Mutating a nanobody against Anopheles proteasome assembly chaperone 3

The target was proteasome assembly chaperone 3 from Anopheles, or possibly one domain of it. The site lay across several strands and their adjoining loops, where nonpolar and aromatic side chains mixed with some polar ones.

Target sequence: MVAPNFHSHLAQVEVCEVQYNIRVLKMKDSVLFYIGQDKAETFDEMAVAMPNANNGTEVLGTTIIGPPDGSGAQDLAQRLAKRLKKQVYLSLGSSVPNDRIVRPSIEKKIFDDIKNNIECF

Starting nanobody: EVQLLESGGGEVQPGGSLRLSCAASGFTDSILAMSWYRQAPGKQREWVSTILGDWLTAYAESVKGRFTISRDNAKNTLYLQMSSLRAEDTAVYYCAALDPALPPGPGFHYWGQGTLVTVKP

In silico complex, binder last:
């Protein structure tokens, strides 16, 4: 039996007095991102995105769990998959807004973390 | 070839405890996510708890503090420890799994047949 070999990473960001967890699970050929409000994490949805093997600049994405995209999870998964050149799973907890203030702060933290700690992704 | 088999359901008095198990077989790699869902008669299936990878757990508000999800990766078995059970916890409990080795698609890749939990009034 092959034992799992997960590499995990946790980052946090506080926006408007709310603490958000950014949880990353690096797998053999893909990366999982989970974002949720600290102490109020839920699993409501998951999107997946992957680079097009025939066109490295094109990224395909879809929602695989939960209703189609009202949260922006599919778009973010696509941008992460493009940045990492890997398949990306992304799950957003129900308390993570898709707005002009909180979402961009969370996204900035994610992309800064990739830049500074690429080995974790 | 992949199977999920739930067990551990039964009748229990209010305030009692049960431990559900979900044995996973036929997987060729690590399972990315495993979840418990439940469905009471005449109601929609509802999310109960998820474990992502080997460390990230999330719970529905209705069960937080009473239920604990865990997994034994060596045995490929998911557990749900239920305590302080209430009448509203009566439902068929289903195990679900997401296999990252498979192409992305809608929903969880695999579901079990369910195990009935009855909390007597």

All structures and binding effects described here were computed, and none was observed in an experiment. Residues are numbered sequentially along each chain, without an antibody numbering scheme. Each mutant was built from and compared with the template, meaning the best nanobody so far.

1. L56→E put a charge in CDR2, where leucine had rested against target Y34. Predicted affinity was lower, and the template was kept. The mutant could not be placed reliably on the target, so its contacts were unknown, but a carboxylate was probably a poor substitute for leucine against an aromatic ring.

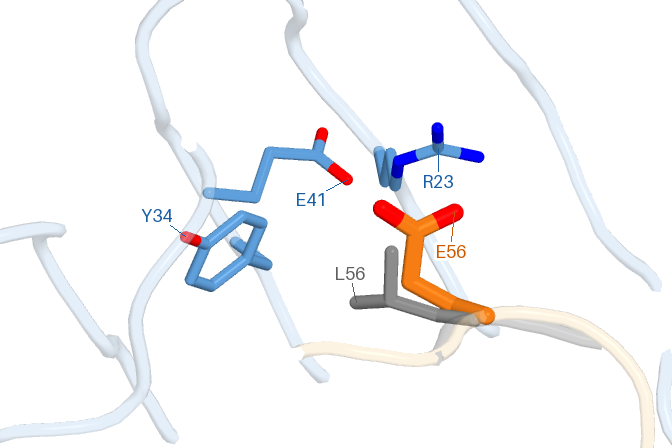
L56→E overlaid on the template's pose, with the old side chain in gray, the new one in orange, and target R23, Y34 and E41 in blue. Here and below, any dashes link polar atoms that lie close in one sampled model; the text follows the consensus of the predictions, so the two can differ.

2. S35→F + L52→F introduced aromatic rings in CDR1 and CDR2, where S35 had grazed target F43 and L52 had lain against target L32. The pair lowered predicted affinity and was dropped. F35 reached target F43 and I65, while F52 met target L32, F43 and M46. The added contacts did not explain the loss, though the rings may have been too bulky to sit comfortably.

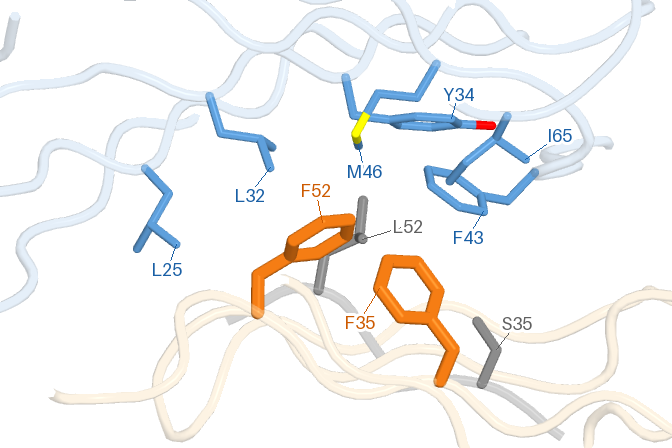
S35→F + L52→F with target L25, L32, Y34, F43, M46 and I65.

3. W55→Q + G107→M replaced a CDR2 tryptophan that touched target R23 and L25, and a CDR3 glycine whose backbone hydrogen-bonded to that of target I64. Predicted affinity fell, leaving the template unchanged. No dependable pose emerged. Losing the broad indole ring or crowding the backbone pairing could each have been responsible.

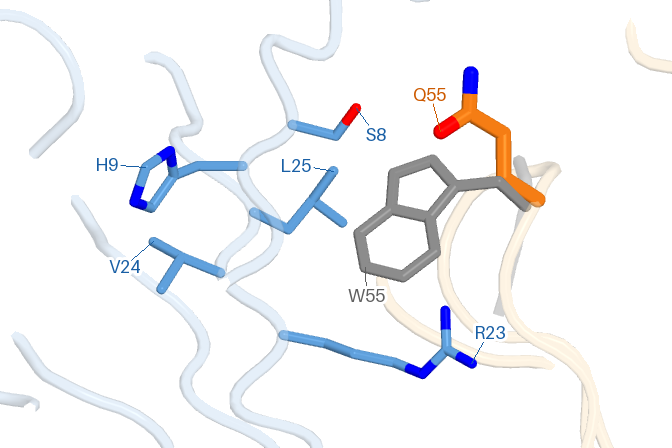
W55→Q overlaid on the template's pose, near target S8, H9, R23, V24 and L25.

4. G53→D + A58→S altered CDR2, where G53 had only brushed target F6 and L25, and A58 had touched target T42. Predicted affinity was higher, and this mutant became the template. D53 lay against target F6, while S58 met target F43 and hydrogen-bonded to its backbone. In CDR3, P100 and L102 gained backbone hydrogen bonds to target S30 and Q87 respectively, although binder W55 lost target L25. The new hydrogen bonds plausibly helped, but neither mutation was tested alone.

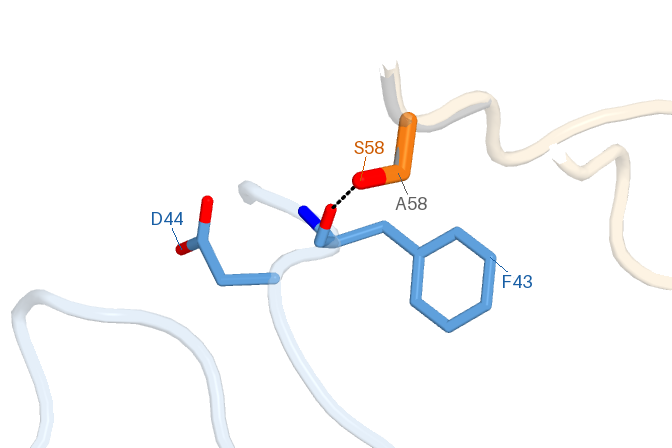
A58→S beside target F43 and D44, with the earlier binder overlaid on the new pose.

5. D53→L + L98→R exchanged the aspartate beside target F6 and a CDR3 leucine that contacted target I64 and Y89. The mutant had lower predicted affinity and was set aside. L53 touched target L25, and R98 kept the leucine's partners. A charge in those largely nonpolar surroundings was a likely cost, though the pairing left this uncertain.

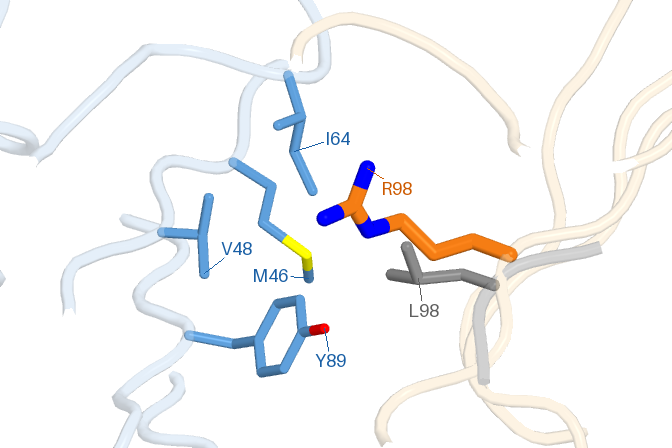
L98→R among target M46, V48, I64 and Y89.

6. D53→L + P104→W again replaced the aspartate next to target F6, this time with a change to the CDR3 proline touching target V48, M50 and Q87. Predicted affinity was about the same, so the template stayed. L53 met target L25. W104 kept the proline's partners, added target L60, G61 and T62, and formed a backbone hydrogen bond to target Q87. Binder W47 gained target I65, but binder L32, L52 and L98 lost target L32, M46 and I64 respectively. Gains and losses may have cancelled.

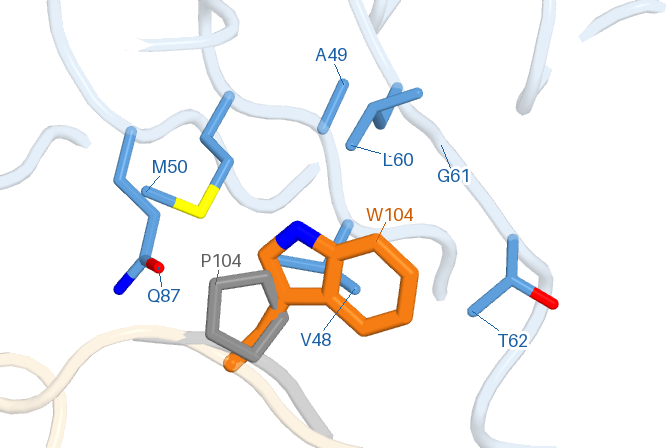
P104→W with target V48, M50, L60, G61, T62 and Q87.

7. L102→K + G105→T changed CDR3, where L102 had made a backbone hydrogen bond to target Q87 and G105 had skimmed target T62. Little changed in predicted affinity, and neither mutation was retained. K102 preserved the bond, as a different side chain often can when the backbone does the bonding. T105 only grazed target I64, and binder P100 lost its bond to target S30. Both new side chains appeared peripheral.

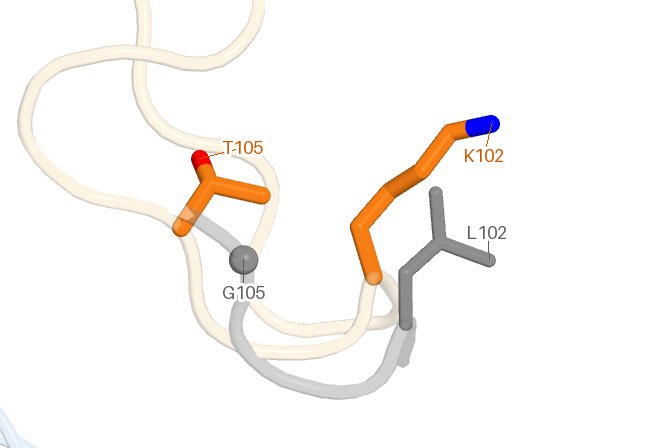
L102→K + G105→T, with no target residue near enough to be drawn.

8. D53→L + P106→S replaced the aspartate against target F6 and a CDR3 proline that had no lasting target contact. Predicted affinity rose, making this the new template. L53 spanned target F6 and L25, a nonpolar pair suited to leucine, while binder L32 lost target L32. S106 found no steady partner. Because L53 had brought no net gain in its earlier pairings, the serine may have mattered too, perhaps by relaxing the loop.

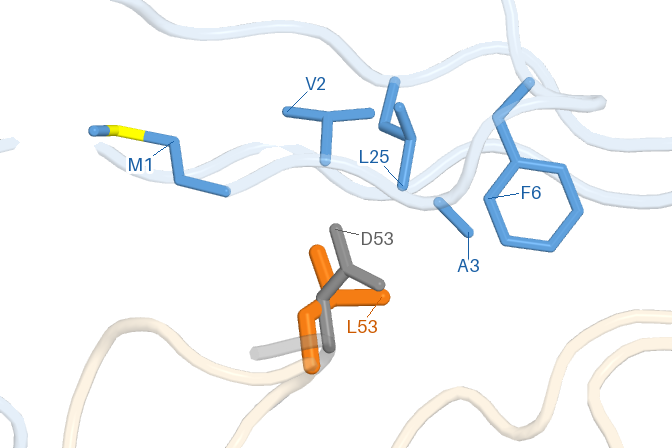
D53→L near target M1, V2, A3, F6 and L25.

9. L98→V + P104→L shortened the leucine against target I64 and Y89 and replaced the proline against target V48 and M50. The result was a far lower predicted affinity, and the template stood. V98 retained only target Y89. L104 made a backbone hydrogen bond to target Q87 but lost the proline's packing, and binder F108 parted from target I65. The hydrogen bond apparently could not make up for so much lost nonpolar contact.

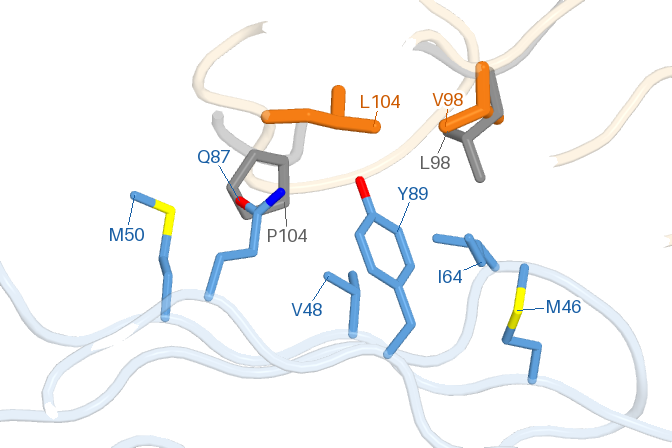
L98→V + P104→L with target M46, V48, M50, I64, Q87 and Y89.

10. P104→W alone replaced the proline lying on target V48 and M50. Predicted affinity was higher, and the mutation joined the template. W104 covered target V48, T62 and I64 and made a backbone hydrogen bond to target Q87. Binder W47 gained target I65, while binder L98 and P103 lost target I64 and M50 respectively. The broad ring probably suited this strand surface, but context mattered: this sequence differed from mutant 6 only by S106, which may have helped the loop seat the tryptophan.

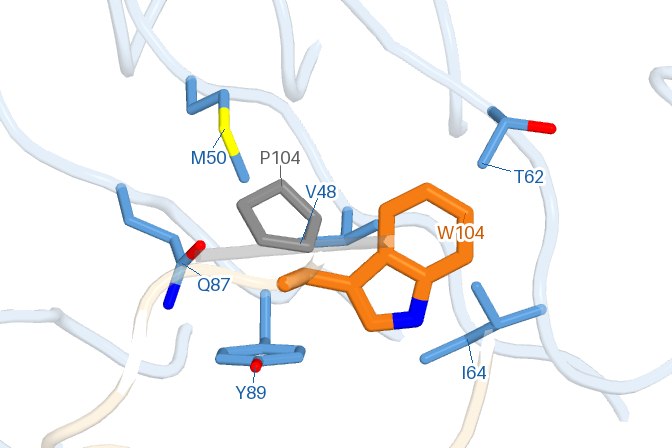
P104→W with target V48, M50, T62, I64, Q87 and Y89.

11. L52→Y + W55→K changed the CDR2 leucine against target L32 and F43 and the tryptophan now against target R23 and Y34. Predicted affinity dropped sharply, and both mutations were discarded. The mutant had no trustworthy pose. Lysine may have been repelled by target R23, and tyrosine may have been too large at 52, as suspected for phenylalanine.

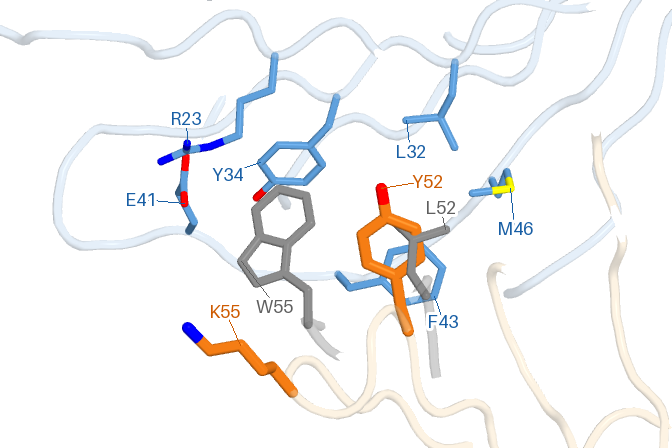
L52→Y + W55→K with target R23, L32, Y34, E41, F43 and M46.

12. L56→Y + L98→I replaced one leucine touching target Y34 and F43 and another touching target Y89. Predicted affinity came out lower, so the template remained. Y56 kept its neighbours and added hydrogen bonds to target R23 and E41, while I98 still met target Y89. Binder W55 shifted from target Y34 to target L32, and binder W104 lost target I64. These disturbances may have outweighed the new bonds.

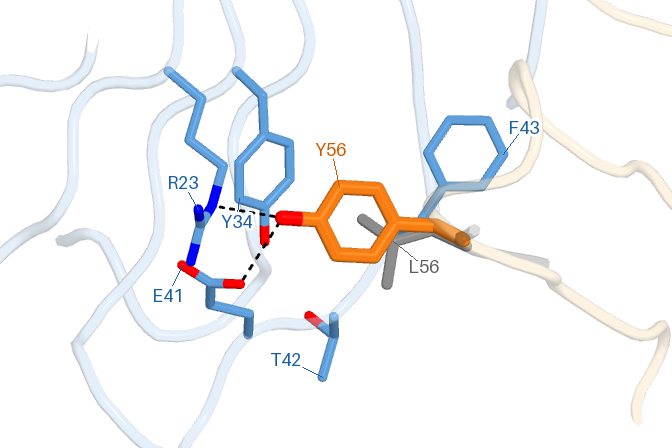
L56→Y beside target R23, Y34, E41, T42 and F43.

13. P103→S replaced a CDR3 proline in only glancing contact with target M50 and Q87. It lowered predicted affinity and was not kept. S103 still brushed target Q87, so the contacts explained little. Proline's rigidity may have helped shape the loop next to binder W104.

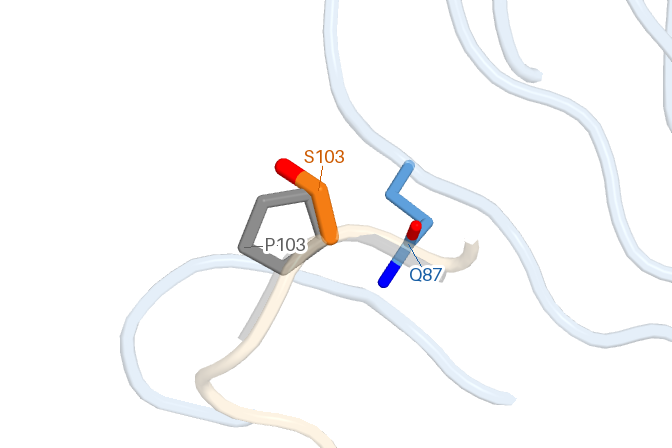
P103→S beside target Q87.

14. L53→V + P100→Y changed the leucine against target F6 and L25, and a CDR3 proline that touched target F6 and M27 and made a backbone hydrogen bond to target S30. Predicted affinity was much lower, and the template was retained. V53 no longer reached target L25, and Y100 kept the bond and target M27 but lost target F6. Binder S30 also lost target F6 and binder W55 lost target Y34, although binder L32 regained target L32. Poorer packing around target F6 and L25 was a plausible cause.

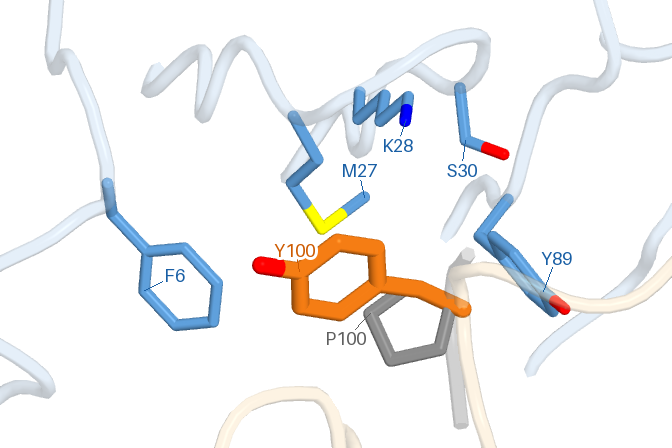
P100→Y with target F6, M27, K28, S30 and Y89.

15. L98→I alone moved the branch point of the side chain against target Y89. Predicted affinity fell steeply, and the mutation was rejected. I98 still touched target Y89, while binder W104 lost target I64 and leaned on target Q87, and binder P103 gained target M50. These modest shifts hardly explained so large a loss, though branching near the backbone may have distorted CDR3. The result suggested that I98 had driven the decline in mutant 12, and that Y56 may have softened it.

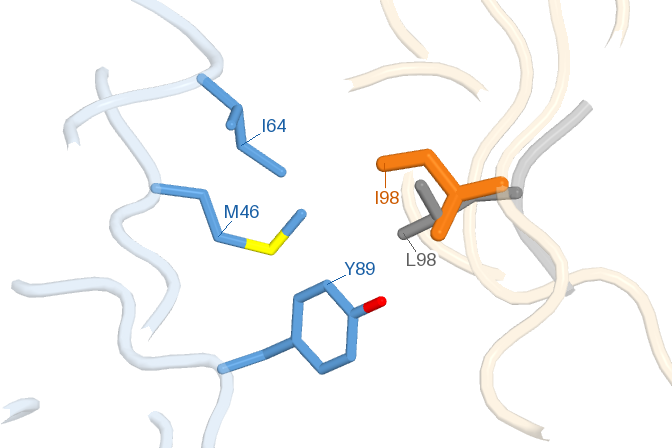
L98→I among target M46, I64 and Y89.

The best design was mutant 10, which carried G53→L + A58→S + P104→W + P106→S relative to the start. Its predicted affinity was far higher than the starting nanobody's, and its interface was modelled with confidence.

Final sequence: EVQLLESGGGEVQPGGSLRLSCAASGFTDSILAMSWYRQAPGKQREWVSTILLDWLTSYAESVKGRFTISRDNAKNTLYLQMSSLRAEDTAVYYCAALDPALPWGSGFHYWGQGTLVTVKP

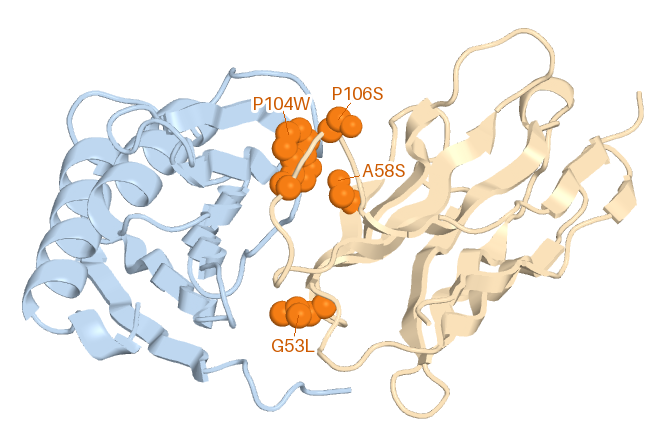
The whole final complex, with the target in pale blue, the binder in pale orange, and side chains that differ from the start as orange spheres.

The predictions favored well-fitted nonpolar side chains supported by hydrogen bonds involving the backbone. In CDR2, that meant leucine at 53 for target F6 and L25, leucines at 52 and 56 for target L32, Y34 and F43, tryptophan at 55 beside target R23, and a small hydroxyl at 58 for the backbone of target F43. In CDR3, they favored leucine at 98 against target Y89, prolines at 100 and 103, and tryptophan at 104 across target V48, T62 and I64, accompanied by serine at 106. Binder W47, T50 and F108 covered target I65 but were never varied.

The clearest things to avoid were isoleucine at 98, glutamate at 56 and serine at 103, each of which lowered predicted affinity alone. Paired mutations also argued, less directly, against aromatic rings at 35, 52 and 100, polar replacements for W55, valine at 53, valine or arginine at 98, and leucine at 104. Extra contacts did not by themselves ensure higher predicted affinity.